# Shaping a nanobody against thiamine-phosphate synthase

The target is thiamine-phosphate synthase from Haemophilus influenzae.

Target sequence: MKNIQKILPLYFVAGTQDCRHLGENLSENLLFVLKQALEGGITCFQFRDKGKFSLEHTPSAQKALAINCRDLCREYGVPFIVDDNVDLALEIEADGIHVGQSDMPVQEIRAKTDKPLIIGWSVNRLDEAKIGENLAEIDYFGIGPIFPTQSKENPKPTLGMAFIQTLRNAGITKPLVAIGGVKLAHVKTLREFGADGVAVITAITHADNVQAATKALREASDEYAK

Starting nanobody, numbered sequentially along its chain: QVQLQESGGGLVQAGGSLRLSCAASGRTISDYTMGWFRKAPGKEREFVAAIGLFGDRLYYADSVKGRFAFSRDNAKNTVYLQMNSLKPEDTAVYYCVARDVTNGKIYLPSAWDYWGQGTQVTVSS

The two are predicted to dock like this:
Amino acid sequence: MKNIQKILPLYFVAGTQDCRHLGENLSENLLFVLKQALEGGITCFQFRDKGKFSLEHTPSAQKALAINCRDLCREYGVPFIVDDNVDLALEIEADGIHVGQSDMPVQEIRAKTDKPLIIGWSVNRLDEAKIGENLAEIDYFGIGPIFPTQSKENPKPTLGMAFIQTLRNAGITKPLVAIGGVKLAHVKTLREFGADGVAVITAITHADNVQAATKALREASDEYAK
Amino acid sequence: QVQLQESGGGLVQAGGSLRLSCAASGRTISDYTMGWFRKAPGKEREFVAAIGLFGDRLYYADSVKGRFAFSRDNAKNTVYLQMNSLKPEDTAVYYCVARDVTNGKIYLPSAWDYWGQGTQVTVSS
């Protein structure tokens, strides 16, 4: 996909499970945060609504929320990415899908549609990155977890920021975002090590002022663009 | 960095058609979200249409849906606005616009970084 680097500087990942602190109306919580994040300058949004405390087990409500998030992103011209659920992504005409190592193979995903679809792939090891580097179906990598994080159930061992540099020194050229425990203080170093951007959850969802925190993250990422 | 030059404006009778062109130079149009705004006398700049950077998603103002069609020709580094069933209220200066960064609502003039000089479209009764 051309220009994938333009959507990676500030990649926001969230679901209802990440916004519970705002009240009992799960859908309203996420939509409120997403609107503030869009005003603050996120360049991409991934709808990742799964696990305990999500809408995963009420599919009609989850789909309705995904559509509302998609429509809100469209108002800002920001790509809307769905996590894992390929059928949902295709059904609601998401801009992309993000999958991990145990999800549907990317060649199978690409075969399901003739329409443009951004495909992101989670990578935790150099050997996975080497495989993905040669797969034209993959538009970008999500590299993580960089730091300890509580946003995922059963997180993998942390990689540290230097893993980004390790990938680039090994000849990995695919666009990538660093994810997992990433905060404002990390953005400069991650970009210097070769990340095309950062993906964050709680740095945005749990900020005192979502819009202002988002703007600060975006400015930090843009400072080291190129 | 990108420079935009509109053409194809002019005088047309109500019900008629025009095609506006916007040639880009300095950079390729595939690097940008491209769009059109218009300014009628006594009114503020108004969003008309856009074509998104990813998936070629098309956006139209409600006032032009079904009448205007936005297209892109990457080989010529040019975008087009086909305007059909023109009405006197479509009379305006039409501006080609581009944005590099996805920040702010697409229908707001402040969300667009690069502006052409504009081309006049006049629709007579």
């Amino acid at each position: 996909m051309k220009n994938i680097q333009k959507i990676l500087p500030l990649y926001f990942v969230a679901g209802t499970q990440d916004c519970r602190h705002l009240g009992e109306n799960l859908s309203e919580n996420l939509l409120f945060v997403l609107k503030q994040a869009l005003e603050g300058g996120i360049t991409c949004f991934q709808f990742r609504d799964k696990g305990k405390f999500s809408l995963e087990h009420t599919p009609s409500a989850q789909k309705a929320l995904a559509i509302n998030c998609r429509d809100l992103c469209r108002e800002y011209g920001v790509p809307f990415i769905v996590d894992d659920n390929v059928d949902l992504a295709l059904e609601i005409e998401a801009d992309g899908i993000h999958v991990g190592q145990s999800d549907m193979p990317v060649q199978e995903i690409r075969a399901k549609t003739d329409k443009p679809l951004i495909i992101g792939w989670s990578v935790n090891r150099l050997d996975e990155a080497k495989i993905g580097e040669n797969l034209a179906e993959i538009d970008y990598f999500g590299i993580g977890p960089i730091f300890p994080t509580q946003s995922k159930e059963n997180p993998k061992p942390t990689l540290g920021m230097a893993f980004i540099q390790t990938l680039r020194n090994a000849g990995i050229t695919k666009p990538l975002v660093a994810i997992g425990g990433v905060k404002l203080a990390h953005v400069k170093t991650l970009r210097e090590f070769g990340a095309d951007g950062v993906a964050v959850i709680t740095a945005i969802t749990h900020a005192d002022n979502v819009q202002a925190a988002t703007k600060a993250l975006r400015e930090a990422s843009d400072e080291y663009a190129k | 960095q990108v420079q935009l030059q509109e053409s194809g404006g002019g005088l047309v009778q109500a019900g008629g058609s025009l095609r506006l062109s916007c040639a880009a130079s300095g950079r390729t149009i595939s690097d940008y979200t491209m769009g059109w705004f218009r300014k009628a006398p006594g009114k503020e700049r108004e969003f008309v249409a856009a074509i998104g950077l990813f998936g070629d998603r098309l956006y139209y103002a409600d006032s032009v849906k079904g009448r205007f069609a936005f297209s892109r020709d990457n080989a010529k580094n040019t975008v087009y606005l086909q305007m059909n069933s023109l009405k006197p209220e479509d009379t305006a200066v039409y501006y080609c616009v581009a944005r590099d960064v996805t920040n702010g609502k697409i229908y707001l003039p402040s969300a667009w970084d690069y502006w052409g000089q504009g081309t006049q479209v006049t629709v007579s009764s």

All structures and binding outcomes here are computed rather than measured.

## CDR2 and CDR3 at the interface

Problem: The binder's Leu53, in CDR2, rests against target Asn3 and Lys6, while Gly104, in CDR3, grazes target Tyr76. What's the binding verdict on Leu53Gly/Gly104Ser?

Solution: Unfavorable: much weaker predicted binding, so the starting design remains the running best. Gly53 makes no lasting contact, binder Phe54 loses target Asn3, and Ser104 still only grazes Tyr76. Glycine may loosen CDR2, but either substitution could be responsible.

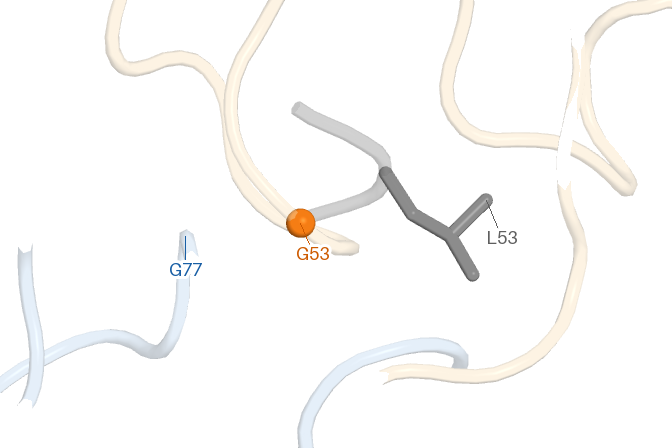
Leu53Gly near target Gly77, with the old binder laid onto the new pose, the old side chain in gray, the new residue in orange and the target in blue. Each close-up shows one of several predicted models, with close polar atoms joined by dashes; the text follows the consensus of the predictions, so the two can differ.

Problem: In CDR3, Thr102 leans on target Val78 and Asn103 brushes target Arg218. Is Thr102Ser/Asn103Gln predicted to improve on the running best?

Solution: No, it is roughly equal and is set aside. Ser102 skims target Tyr76, Val78 and Arg218, and Gln103 has no regular partner. Threonine's methyl group seems dispensable.

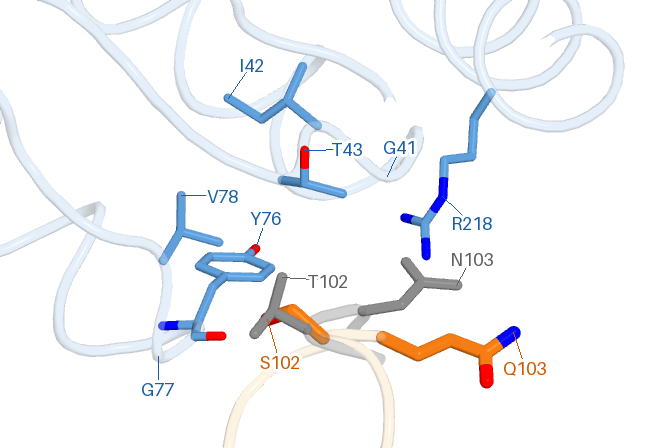
Thr102Ser/Asn103Gln with target Tyr76, Val78 and Arg218.

Problem: Asp100, in CDR3, forms a salt bridge with target Lys6. Evaluate Asp100His against the running best.

Solution: It is predicted to underperform by a wide margin and is dropped. His100 hardly reaches Lys6, although binder Asp31 and Val101 now meet that lysine and Val101 adds target Ile7. The lost charge or the bulkier ring could be responsible.

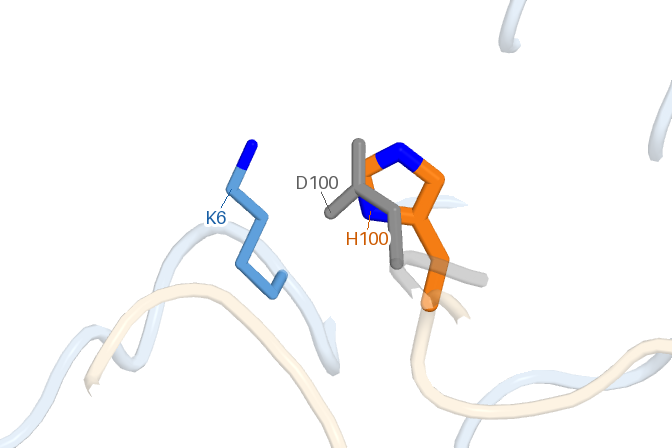
Asp100His with target Lys6.

## Facing the target's N-terminus

Problem: Phe54, in CDR2, lies against target Asn3, Ile7, Pro79 and Ile118. What's the binding verdict on Phe54Met?

Solution: Indifferent: no real predicted change, so Phe54 stays. Met54 contacts target Met1, Ile4, Ile7 and Ile118, apparently trading one set of hydrophobic contacts for another. Binder Leu53 and Asp100 both let go of target Lys6 at no net cost.

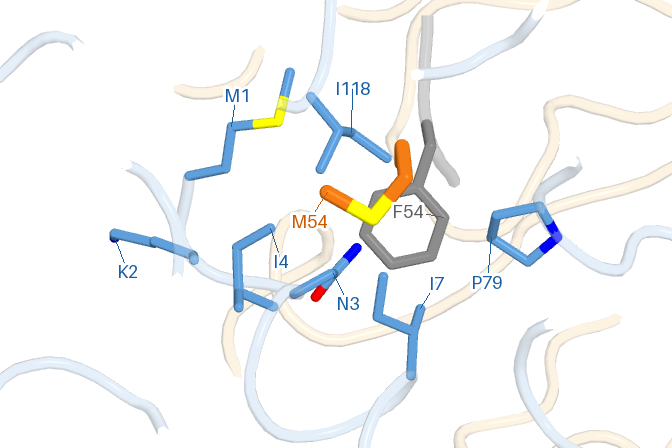
Phe54Met with target Met1, Ile4, Ile7, Pro79 and Ile118.

Problem: Binder Leu53 sits against target Asn3 and Lys6. Is Leu53Arg predicted to be an improvement?

Solution: No, it is a large step backward and is discarded. Arg53 cannot be placed reliably, so its contacts offer no explanation. A long, positive side chain may be unwelcome beside Lys6.

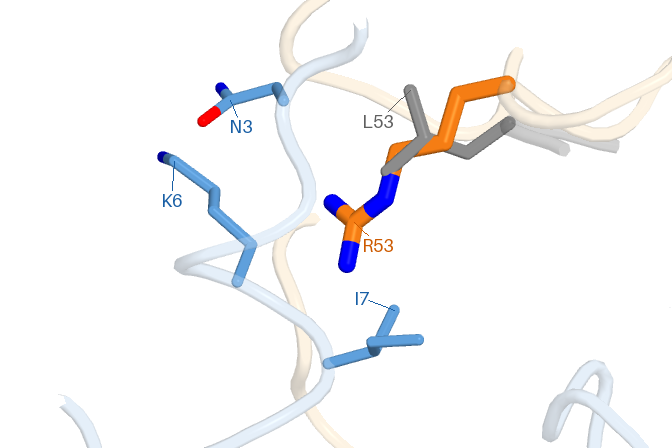
Leu53Arg with target Asn3, Lys6 and Ile7.

Problem: Ser30, in CDR1, hydrogen-bonds through its backbone to target Asn3. Evaluate how Ser30Tyr affects the binder.

Solution: It is expected to match the running best and is not kept. Tyr30 retains the bond, which needs no particular side chain, and leans on target Lys2. Binder Phe54 loses target Asn3 and Ile7, perhaps offsetting that gain.

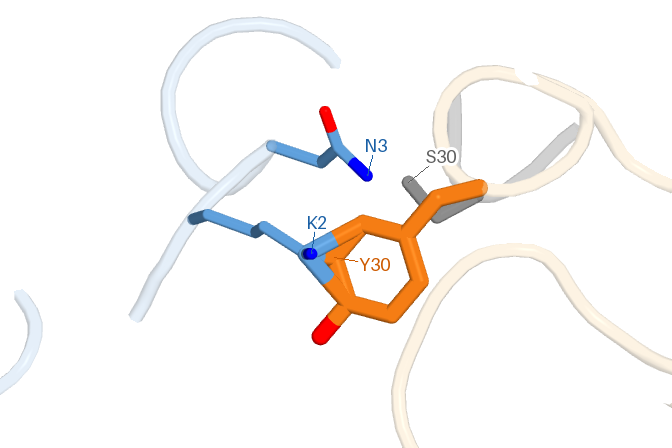
Ser30Tyr with target Lys2 and Asn3.

## CDR2 beside target Pro116

Problem: Gly55, in CDR2, makes only glancing contact with target Pro116. What's the binding verdict on Gly55Leu?

Solution: Favorable: stronger predicted binding, making this the running best. Leu55 settles against target Met1, Asp95, Pro116 and Ile118. Binder Phe54 exchanges target Ile118 for Lys6, to which binder Asp31 gains a backbone hydrogen bond. Leucine probably covers a largely nonpolar patch that glycine cannot fill.

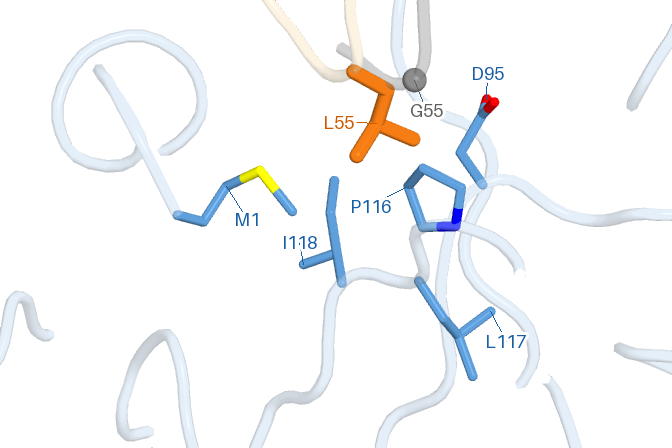
Gly55Leu with target Met1, Asp95, Pro116 and Ile118.

## Along CDR3

Problem: Binder Asp100 pairs with target Lys6, and binder Tyr107 brushes target Glu75. Is Asp100Arg/Tyr107Thr predicted to improve on the running best?

Solution: No, it is a step backward and is dropped. Arg100 loses the salt bridge and just reaches target Arg218, while Thr107 holds no contact. Binder Asp31 loses its bond to Lys6, and binder Phe54 leaves target Asn3 and Lys6 for Val78. Repulsion between arginine and Lys6 is plausible, though this step does not isolate it.

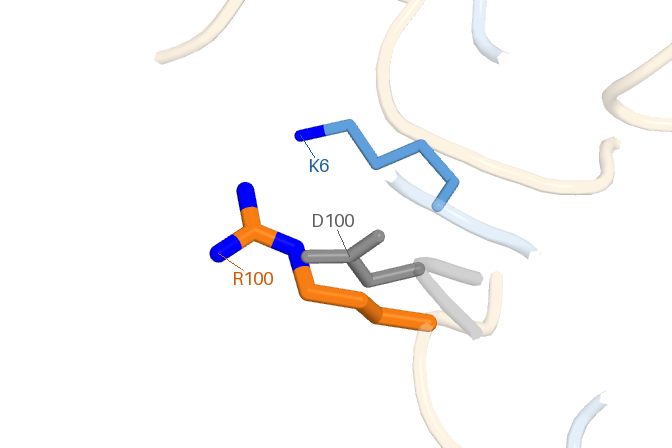
Asp100Arg with target Lys6.

Problem: In the running best, Asp100 still forms its salt bridge to target Lys6. Evaluate Asp100Asn.

Solution: It is predicted to match the running best, so Asp100 stays. Asn100 has no stable target contact, which suggests the bridge is dispensable. The histidine and arginine results may therefore reflect bulk or unsuitable charge more than a missing bridge.

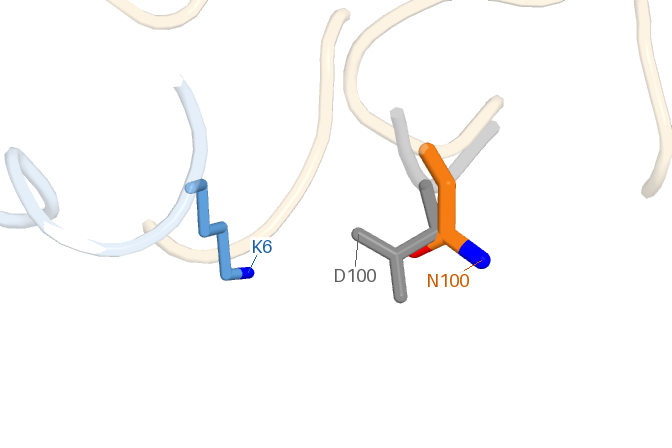
Asp100Asn with target Lys6.

Problem: Binder Ile106 touches target Tyr76 and shares a backbone-to-backbone hydrogen bond with target Glu75. What's the binding verdict on Ile106Met?

Solution: Indifferent: no real change is predicted, and Ile106 remains. Met106 keeps the bond and rests on target Gly77 instead of Tyr76. The backbone pairing probably matters more than the shape of the hydrophobic side chain.

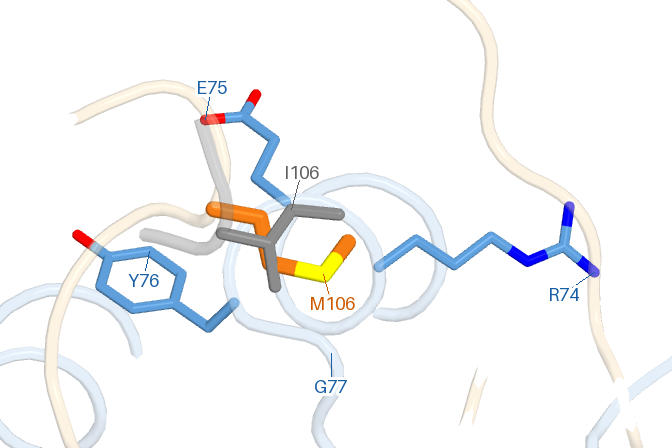
Ile106Met with target Glu75, Tyr76 and Gly77.

Problem: Binder Thr102 now only grazes target Arg218. Is Thr102Gly predicted to be an improvement?

Solution: Yes, and it joins Leu55 in the running best. The Gly102 backbone hydrogen-bonds to Arg218. Binder Phe54 moves from target Lys6 back to Ile118, and binder Asp31 swaps its bond to Lys6 for packing. Glycine may allow a backbone shape or close approach that threonine and serine hinder.

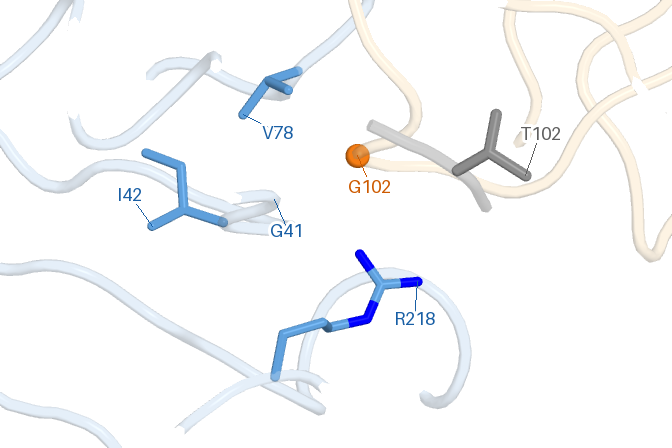
Thr102Gly with target Gly41, Ile42, Val78 and Arg218.

## Across CDR2 and CDR3

Problem: Binder Leu55 covers target Asp95, Pro116 and Ile118, while binder Gly102 bonds to target Arg218. Evaluate Leu55Val/Gly102Gln.

Solution: It is expected to underperform the running best and is set aside. Val55 keeps the same partners. Gln102 hydrogen-bonds to the target backbone at Leu38 and Ile42 and touches Tyr76 and Val78, while binder Arg57 bonds to the backbone of target Glu93. However, binder positions 101 and 102 both lose their bonds to Arg218, and Val101 and Asp31 lose their packing on target Thr43 and Lys6, respectively. These losses may outweigh the gains, though the shorter valine could also contribute.

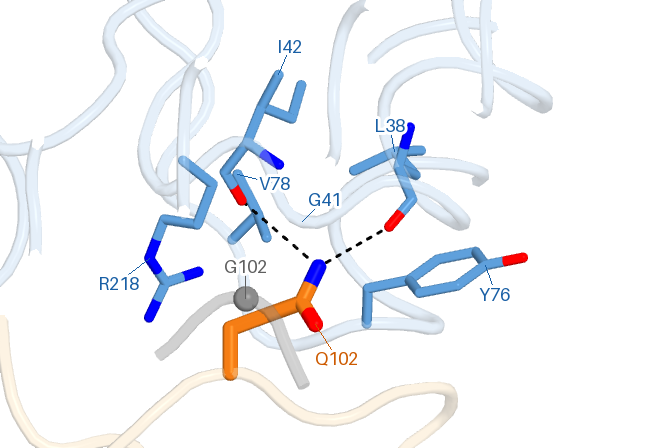
Gly102Gln with target Leu38, Ile42, Tyr76, Val78 and Arg218.

Problem: Binder Leu53 now leans on target Lys6 alone. What's the binding verdict on Leu53Ser?

Solution: Indifferent: no real predicted change, so Leu53 stays. Ser53 merely skims target Asn3. Leucine's packing appears optional in this design, so the earlier setbacks may stem from what was introduced, such as glycine's flexibility or arginine's size and charge.

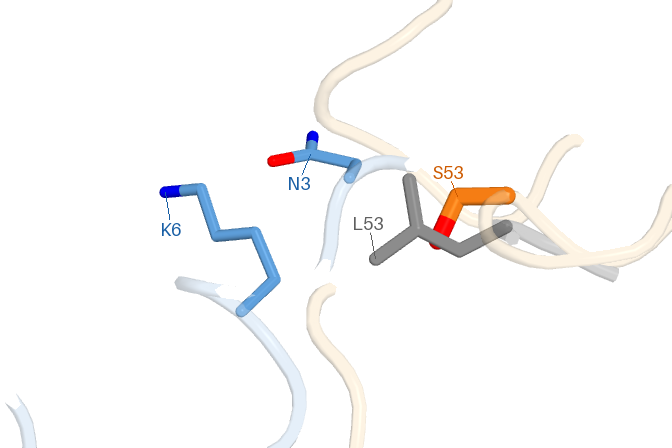
Leu53Ser with target Asn3 and Lys6.

Problem: Binder Phe54 now contacts target Lys2, Ile4 and Ile118, and binder Tyr107 brushes target Glu75. Is Phe54Ser/Tyr107Leu predicted to improve on the running best?

Solution: Yes, it is an improvement, and both substitutions are carried forward. Ser54 scarcely reaches Ile118, and Leu107 has no consistent partner. The contacts do not explain the gain, and neither substitution can be credited alone.

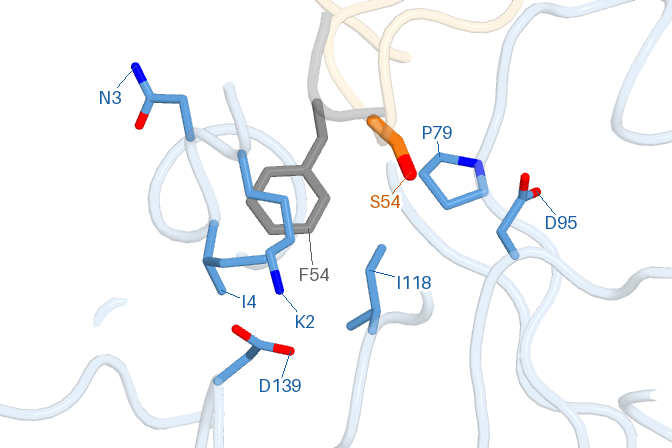
Phe54Ser with target Lys2, Ile4, Pro79 and Ile118.

Problem: Binder Ser54 grazes target Ile118, while binder Val101 rests on target Thr43 and bonds through its backbone to target Arg218. Evaluate Ser54Phe/Val101Leu.

Solution: It is predicted to underperform, leaving the running best unchanged. Phe54 meets target Ile7, Val78, Pro79 and Asp95. Leu101 keeps valine's contacts and adds Ile7, and binder Lys105 gains a salt bridge to target Glu75. Yet binder Asp31 and Gly102 lose their hydrogen bonds to target Asn3 and Arg218, respectively. Two larger side chains near Ile7 may nudge the loops out of position.

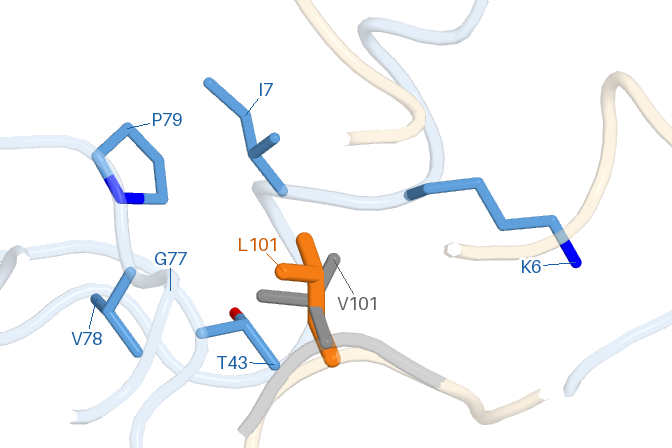
Val101Leu with target Ile7, Thr43, Val78 and Pro79.

## The whole interface

The overall best design carries Phe54Ser/Gly55Leu/Thr102Gly/Tyr107Leu and is predicted to be far better than the start.

Its sequence: QVQLQESGGGLVQAGGSLRLSCAASGRTISDYTMGWFRKAPGKEREFVAAIGLSLDRLYYADSVKGRFAFSRDNAKNTVYLQMNSLKPEDTAVYYCVARDVGNGKILLPSAWDYWGQGTQVTVSS

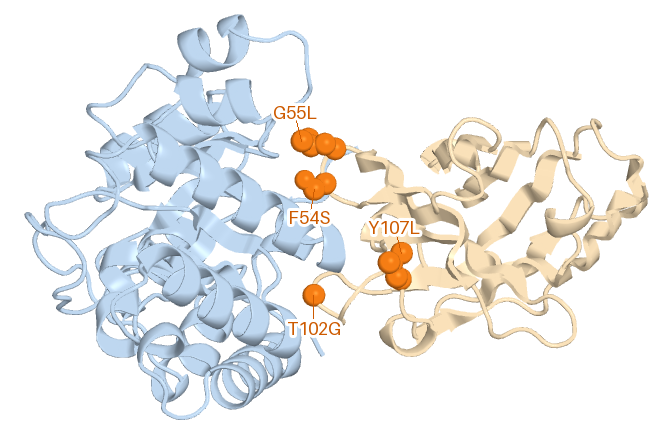
The final complex, with the target in pale blue, the binder in pale orange and side chains that differ from the start as orange spheres.

The predictions favor a hydrophobic leucine at binder position 55, covering target Pro116 and Ile118, and glycine at 102, whose backbone joins that of Val101 in bonding to target Arg218. They favor binder Ser54 and Leu107 as a pair, for reasons that remain unclear.

Other contacts appear in both the starting and final designs. Binder Ser30 and Asp31 hydrogen-bond to target Asn3, binder Arg57 pairs with target Asp95, and binder Tyr59 rests on target Arg74. Binder Arg99, Lys105 and Ile106 hold the target's Glu75–Tyr76 stretch. Of these binder positions, only 30 and 106 are varied here, and each keeps its backbone bond with a different side chain.

Near target Lys6, the predictions accept leucine or serine at binder position 53 and a compact aspartate or asparagine at 100. They disfavor Arg53 and His100 and, with the uncertainty of paired substitutions, Gly53 and Arg100. They also argue against adding side-chain contacts at the expense of the backbone bonds to target Arg218.